The target was a bacterial colicin E5-related ribonuclease.

Target sequence: MGGVTKRVTTQFEKKIEKQMGKRGWDKDSVNSTIESPHKTVSTRDTRWNSDGTRRDEPATAYIREDGHYVVRNDNDGTIVQISNLNKADWRSPFE

Starting nanobody, numbered sequentially along its chain: DVQLVESGGGLVQPGGSLRLSCAASESTSSDYSIAWYRQGPGEQRELVAVILDEEFLAYADSVKGRFTISRDNAKNMVYLLMSNLRPEDTAVYYCNRGSKNPWGQGTQVTVSS

Predicted structure:
């Protein structure tokens, strides 16, 4: 049995790294969601670049059974958004 | 509850364009996800477009490349720009937000010759 050589360099966009605890996520729960999602939805990463231009890159929303999600940019694997697990009246757009 | 009022629907010919508006009665500052849905005659309501947390957009496959969702937080408005409209886009269109909230009355879009 060879070891699993996986590029599991879970990169977190700087804003997301600061927000994780406030939004109820940690690295283990993010990784679990990406590895075993209830479903996935293709999305577009339209974040603003520092030069004022806007991205248009492929990304994936990894969605839990409760509708909470993690968004990963498909090009570089960076975690670029997380939903807020601590929002009591939250409604998922994905049901 | 935040009141969400849809407007901008109407009768349009195939190939035409419309811009729908979703006016919120107050800021949704704690709620960054907002979406458009539609319900055609005899059909279930389906997701059309969503903004996830201001910066991430998803669209139903049937509208990709034709519809654009956008948001103006200063005006508490969300828009759905619909281009190259087809008869199958005929539906009542609704917006809703990332917090539990009642559905509005919607706005009718009819695409017909």
């Amino acid at each position: 049995m060879g070891g699993v050589t996986k590029r599991v360099t879970t990169q977190f966009e700087k804003k997301i790294e600061k927000q994780m605890g406030k939004r109820g996520w940690d690295k283990d729960s993010v990784n679990s969601t990406i590895e075993s999602p209830h479903k996935t939805v293709s999305t577009r990463d339209t974040r603003w670049n520092s030069d004022g231009t806007r991205r248009d890159e492929p990304a994936t929303a990894y969605i839990r059974e409760d509708g909470h999600y993690v968004v990963r940019n498909d090009n570089d694997g960076t975690i670029v958004q997380i939903s807020n697990l601590n929002k009591a009246d939250w409604r998922s757009p994905f049901e | 509850d935040v009141q969400l009022v849809e407007s901008g629907g109407g009768l349009v010919q195939p190939g035409g364009s419309l811009r729908l508006s979703c006016a919120a009665s107050e800021s949704t500052s704690s709620d960054y996800s907002i979406a458009w849905y539609r319900q055609g005659p005899g059909e279930q309501r389906e997701l059309v477009a969503v903004i996830l947390d201001e910066e991430f957009l998803a669209y139903a496959d049937s509208v990709k490349g034709r519809f654009t969702i956008s948001r103006d937080n200063a005006k508490n408005m969300v828009y759905l720009l619909m281009s190259n409209l087809r008869p199958e886009d005929t539906a009542v269109y609704y917006c809703n937000r990332g917090s539990k909230n009642p559905w509005g009355q919607g706005t009718q879009v009819t695409v017909s010759s």

All structures and outcomes below are model-based predictions, and none was tested experimentally.

## Trial 1: L52D

The swap evaluated was L52D in the binder's CDR2, and the result was a much looser predicted binder than the baseline, the starting design. L52 had rested against the aromatic target residues Y69 and F94. The variant could not be placed reliably on the target. Aspartate probably paid a penalty for burying its charge where leucine had offered a well-fitting nonpolar surface.

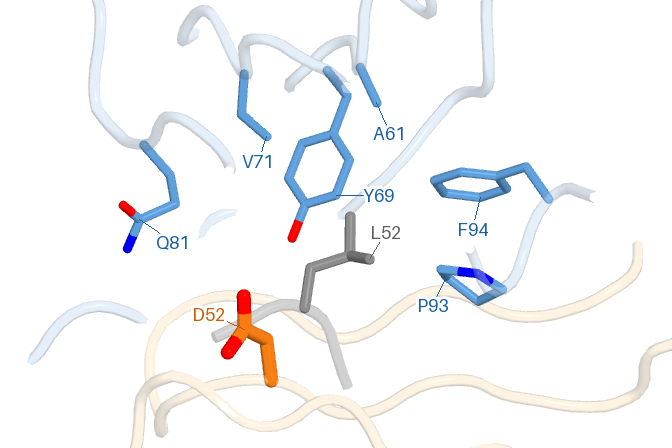
L52D overlaid on the baseline pose near target Y69, P93 and F94, with the old side chain gray, the new one orange and target residues blue. Here and below, any dashes link polar atoms that lie close in one sampled model; the text goes by what most predictions agree on, which may be fewer bonds.

## Trial 2: S99R

The S99R variant, altered in CDR3, was predicted to bind worse than the baseline. S99 had hydrogen-bonded to target K87, whereas the arginine variant gave no dependable model of the complex. A long, positive side chain may have been a poor substitute for a small hydroxyl beside that lysine.

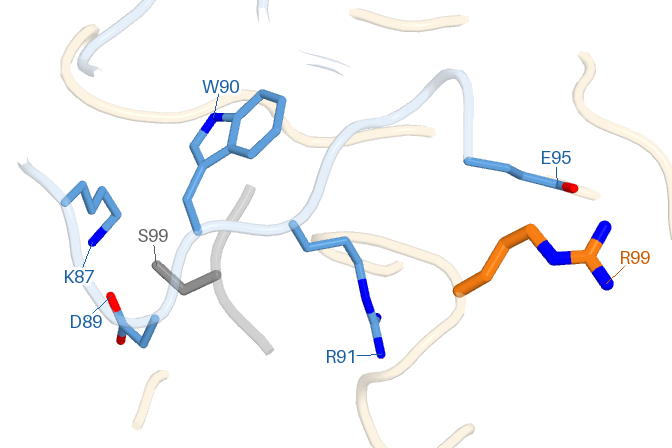
S99R overlaid on the baseline pose near target K87, D89 and R91.

## Trial 3: F56W

Relative to the baseline, F56W in CDR2 made the predicted interaction far weaker. F56 had nestled among target D45, R47, V71, V80 and Q81. With tryptophan, the binding arrangement became uncertain, suggesting that the larger double ring did not fit a site suited to phenylalanine.

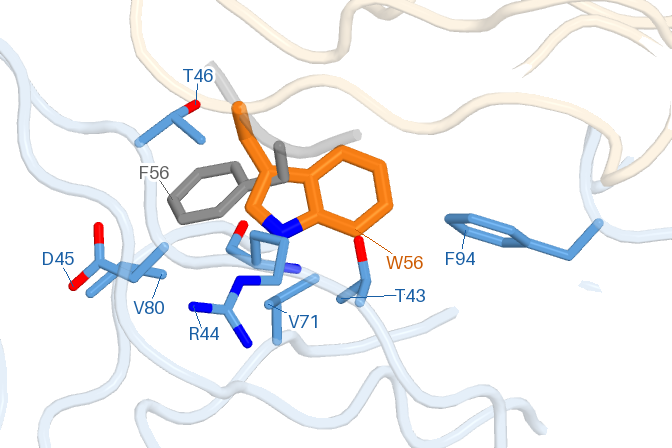
F56W with target D45, V71 and V80.

## Trial 4: R97Y

The binder bearing R97Y in CDR3 was predicted to engage the target less tightly than the baseline did. R97 had only grazed target R91, and the variant's position on the target was unresolved. So slight a contact did not explain the loss.

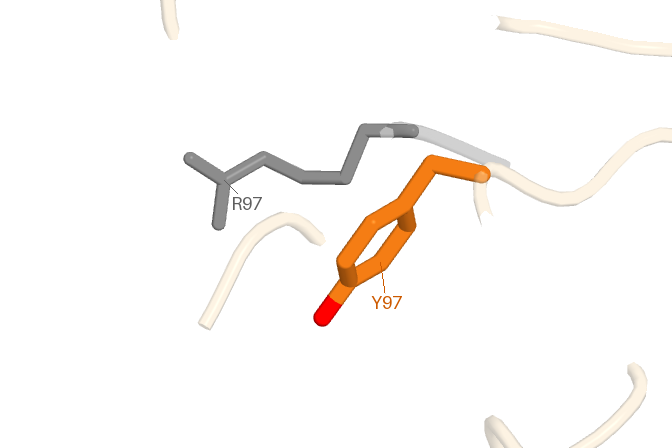
R97Y, with no target residue close enough to be drawn.

## Trial 5: L57D

With L57D in CDR2, engagement was expected to be impaired. L57 had made backbone hydrogen bonds to target T43 and R44 and leaned against T46. No trustworthy complex emerged for the variant. Aspartate retains the same backbone groups, so the cost may have come from losing leucine's nonpolar contact or from unsettling the local backbone.

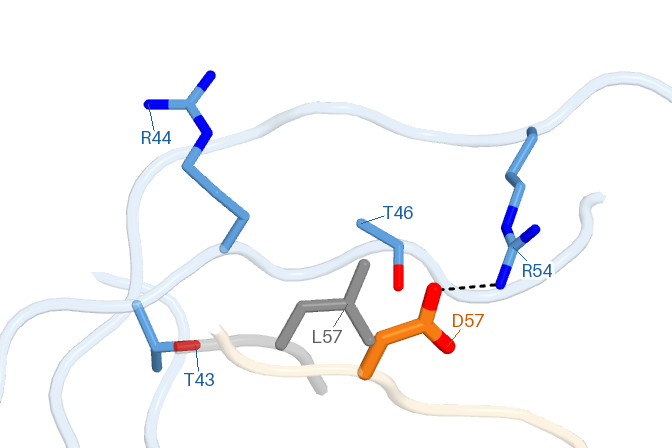
L57D with target T43, R44 and T46.

## Trial 6: R97E

Swapping in R97E left a much weaker predicted binder than the baseline, with no well-defined binding geometry. An acid might have seemed a better neighbor for target R91 than arginine was. Because both tyrosine and glutamate fared poorly, R97 probably contributed something beyond its marginal contact, perhaps to the shape of CDR3.

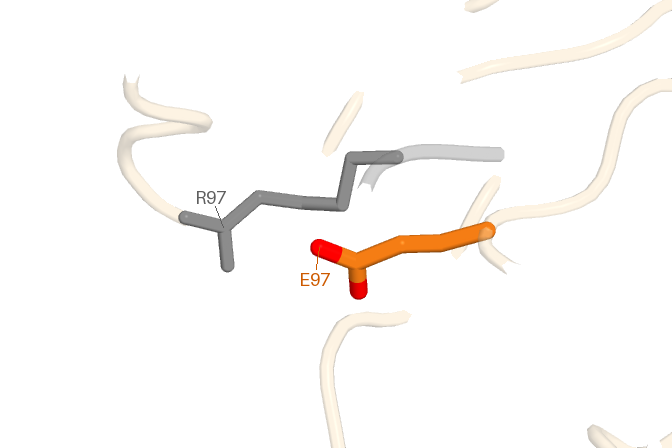
R97E, with no target residue near enough to be shown.

## Trial 7: V50I

This trial tested V50I in CDR2, which gave a far looser predicted binder than the baseline. V50 had sat against target P93, and the variant could not be positioned with any certainty. Isoleucine adds only one carbon, so the result suggested very little spare room at this contact.

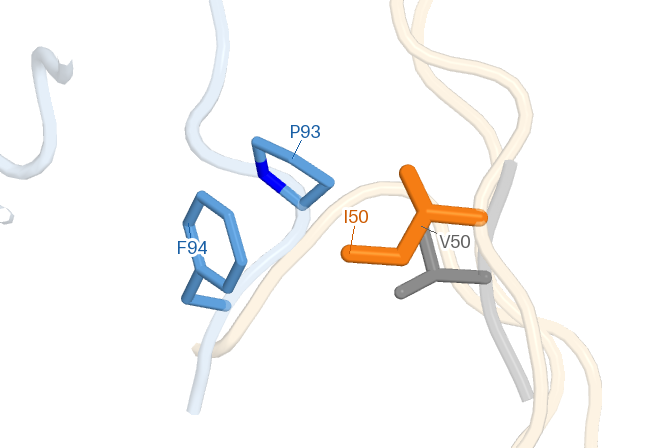
V50I with target P93 and F94.

## Trial 8: L52F

The L52F variant was predicted to bind worse than the baseline. Its placement was unreliable, leaving no evidence that the new ring could take over leucine's contacts with target Y69 and F94. The loss was smaller than with aspartate, consistent with a site that needed both nonpolar character and the size and shape of leucine.

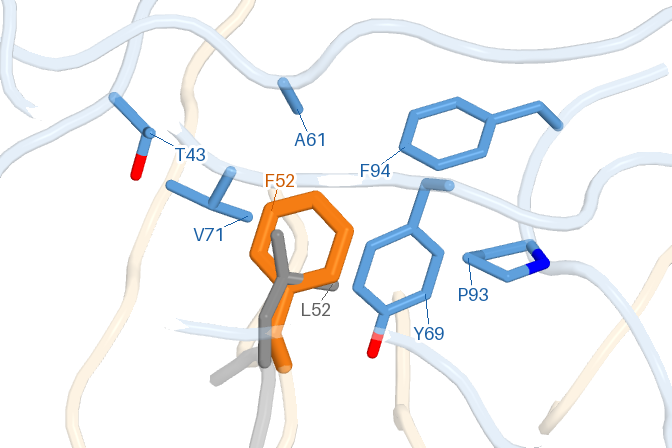
L52F with target Y69, V71, P93 and F94.

## Trial 9: D53S

D53S in CDR2 made the predicted interaction neither appreciably stronger nor weaker. D53 had lain against target Q81, which the shorter serine only brushed, and the salt bridge between binder E55 and target K15 disappeared. Neither contact appeared essential. The swap was not kept, so the starting design remained the baseline.

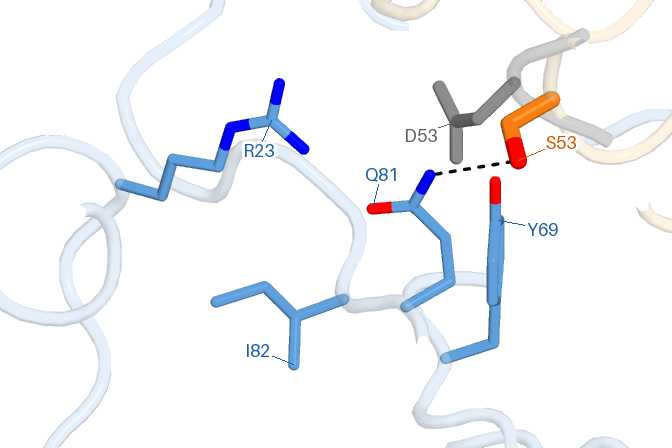
D53S with target R23, Y69 and Q81.

## Trial 10: G98K

The binder bearing G98K in CDR3 was predicted to engage the target much less tightly than the baseline did. G98 had formed a hydrogen bond with target R91, main chain to main chain. The variant yielded no credible complex. Glycine's flexibility and lack of a side chain may have allowed a close approach that the long, positive lysine obstructed.

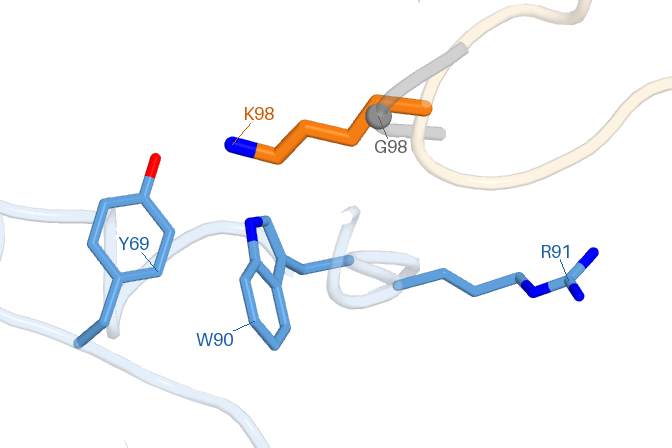
G98K with target Y69, W90 and R91.

## Trial 11: D31N

With D31N in CDR1, engagement was predicted to suffer. D31 had made only glancing contact with target K87, and the variant's binding mode was uncertain. Asparagine is similar in size but neutral, so the negative charge may have supplied an attraction to the lysine even without close contact.

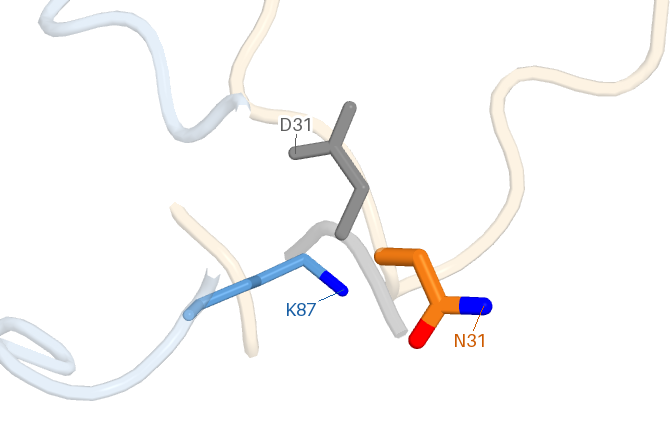
D31N with target K87.

## Trial 12: S99D

Swapping in S99D produced a far weaker predicted binder than the baseline. Aspartate could in principle have turned serine's hydrogen bond to target K87 into a salt bridge, but no reliable arrangement was found. With both charges disfavored, the position appeared to suit a small, neutral residue. Nearby target D89 may also have repelled the acid.

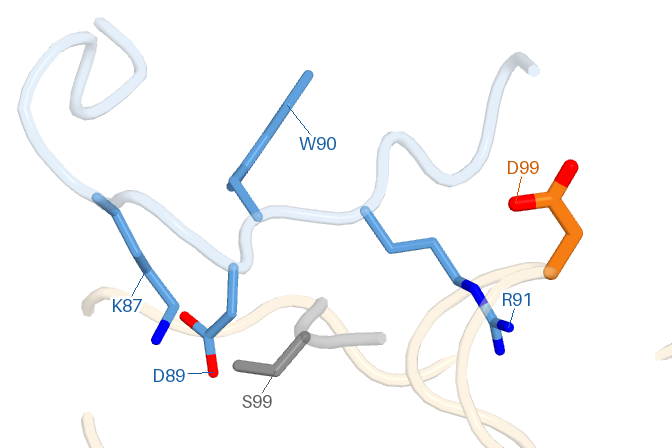
S99D overlaid on the baseline pose near target K87, D89 and R91.

## Trial 13: N101D

The swap assessed was N101D in CDR3, and it gave a looser predicted binder than the baseline. N101 had hydrogen-bonded to target R91 through its backbone, and the variant could not be located securely on the target. That contact did not account for the loss, since it involved no side-chain atoms of N101.

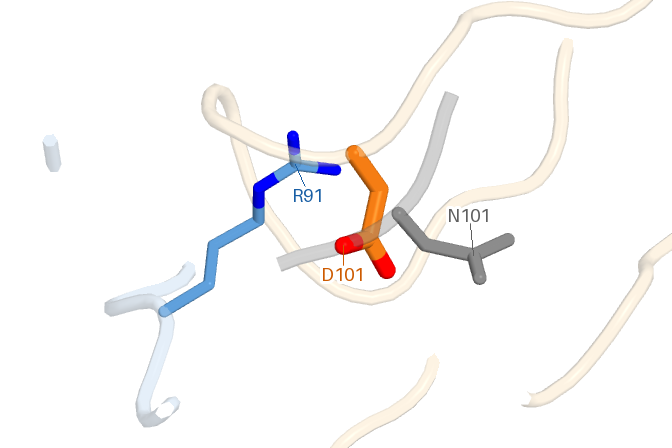
N101D overlaid on the baseline pose beside target R91.

## Trial 14: A58I

The A58I variant, altered in CDR2, was predicted to bind better and became the baseline. Alanine had touched target T43, whereas isoleucine reached V41 and F94, probably covering nonpolar surface beyond the reach of a methyl group.

Elsewhere, binder R97 gained a hydrogen bond to the backbone of target D89 and settled against target R91 despite their like charges. Binder E55 lost its salt bridge to target K15, and binder L57 lost its main-chain bond to target R44.

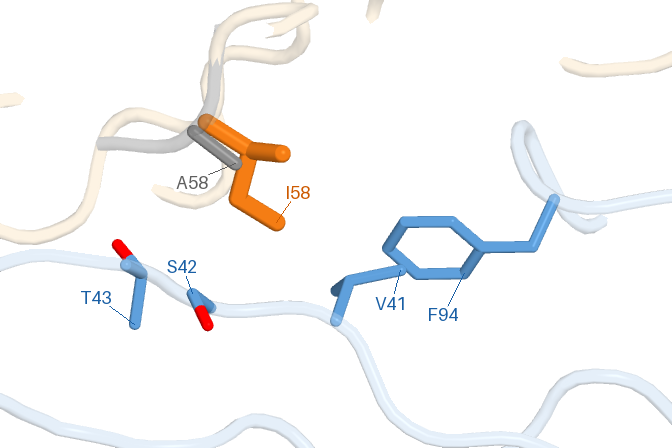
A58I with target V41, T43 and F94.

## Trial 15: E55I

Relative to the A58I baseline, E55I in CDR2 strengthened the predicted interaction, and it was carried forward. Like glutamate, isoleucine lay against target R47 and made a backbone hydrogen bond to target T46, although the bond linking the two main chains was lost. With the K15 salt bridge already gone, a nonpolar side chain may have suited the hydrocarbon stem of R47 better than an unpaired acid.

Binder D53 also gained contact with target Q81, while binder F56 lost contact with target R47 and binder S99 lost a hydrogen bond to target E95.

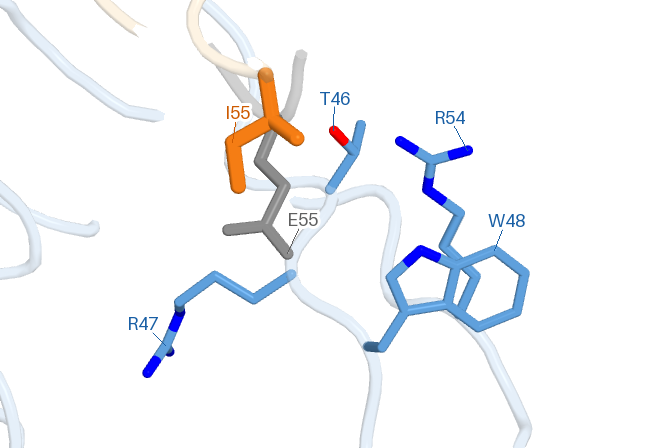
E55I with target T46, R47 and W48.

## Trial 16: Y32D

The binder bearing Y32D in CDR1 was predicted to engage the target more tightly than the A58I/E55I baseline, which it replaced. Tyrosine had rested against target K87 and D89 and hydrogen-bonded to the latter. Aspartate instead formed a salt bridge with K87, and this charge pairing plausibly outweighed the loss of the ring.

The neighboring acids also changed partners. Binder D53 took over a salt bridge to target R23 from binder D31 and gave up a hydrogen bond to target Q81, while D31 lost its packing against target K87.

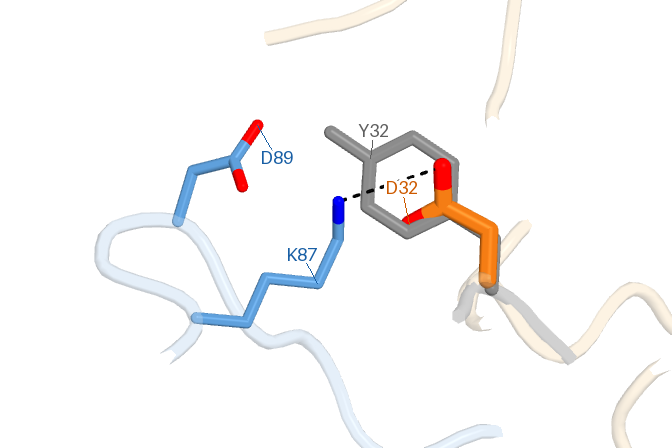
Y32D with target K87 and D89.

## Trial 17: L57P

With L57P added to the A58I/E55I/Y32D baseline, engagement was expected to be impaired. The backbone hydrogen bond to target T43 survived, and binder S33, D53 and I55 gained hydrogen bonds to target Y69, Q81 and T46, respectively. These contacts did not explain the decline. Proline restricts the backbone, and both it and aspartate may have supported this stretch of CDR2 less well than leucine.

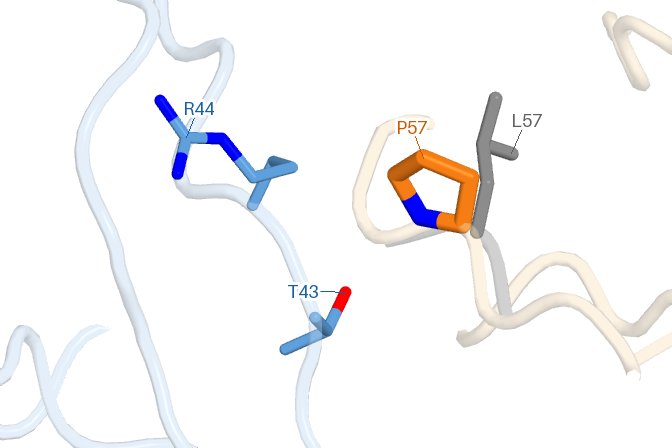
L57P with target T43 and R44.

## Trial 18: E54G

Swapping in E54G in CDR2 left a much weaker predicted binder than the baseline. Neither residue made a persistent contact with the target. However, binder V50 drew away from target F94 and binder I55 from target R47, while binder D53 gained a hydrogen bond to target Q81. The effect was probably indirect, with glycine loosening the loop that presented these side chains.

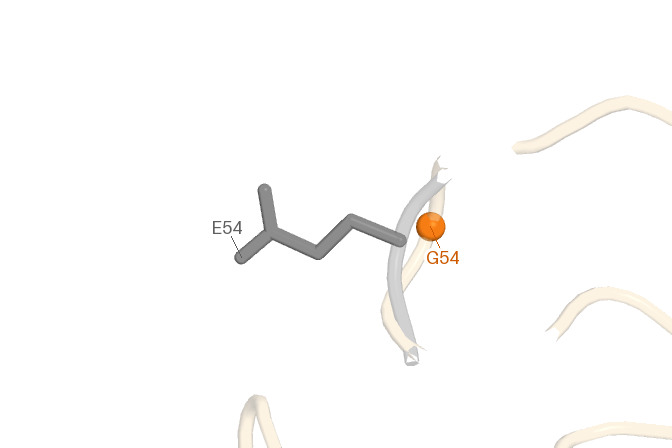
E54G, with no target residue within drawing range.

## Trial 19: F56I

This trial examined F56I, which gave a looser predicted binder than the baseline. Phenylalanine had fitted against target V71, V80 and Q81, whereas isoleucine only skimmed target T43, R44 and T46. Binder I55 also lost contact with target R47. Taken with F56W, this suggested that the site was matched to a single flat ring, with isoleucine too short and tryptophan too bulky.

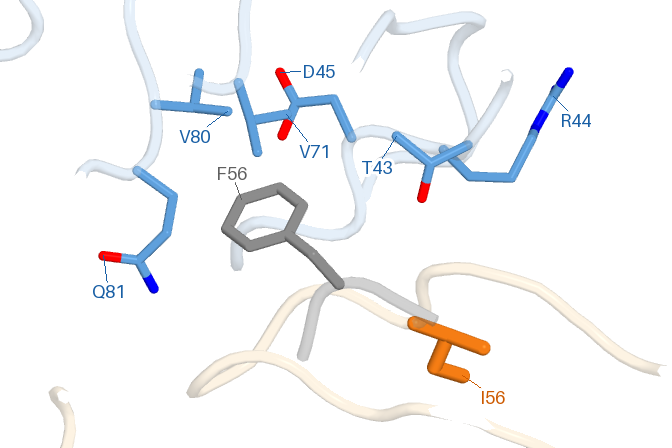
F56I with target T43, R44, V71, V80 and Q81.

## The final design and the target's preferences

The best design carried Y32D/E55I/A58I. It was predicted to bind far better than the starting nanobody, although its modelled interface was only moderately certain.

Final sequence: DVQLVESGGGLVQPGGSLRLSCAASESTSSDDSIAWYRQGPGEQRELVAVILDEIFLIYADSVKGRFTISRDNAKNMVYLLMSNLRPEDTAVYYCNRGSKNPWGQGTQVTVSS

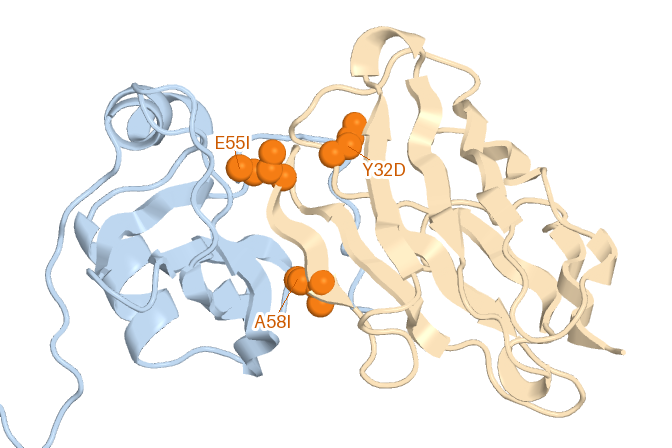
The final complex, with the target pale blue, the binder pale orange and the side chains that differ from the start as orange spheres.

The predictions favored a closely fitted nonpolar core in CDR2. Binder V50 lay against target P93 and F94, L52 against Y69 and F94, and F56 against V71, V80 and Q81. Added bulk was disfavored at all three, as were an acid at 52 and a smaller, branched residue at 56. Isoleucine was favored at binder position 58, reaching target V41 and F94, and at 55, alongside target R47.

Around this core, the predictions favored acids at binder positions 31 and 32, both paired with target K87 in the final model. Binder D53 paired with target R23, although serine had been tolerated there in the starting design. In CDR3, the preference was to retain R97, which ultimately formed a salt bridge with target D89, together with G98, the small, neutral S99 and N101.

Nearby positive residues on the target did not make every acid useful, since acids at binder positions 57, 97, 99 and 101 all lowered predicted binding. The predictions also favored avoiding swaps likely to disturb the CDR2 backbone, namely proline at 57 and glycine at 54, even though the latter position had no lasting contact with the target.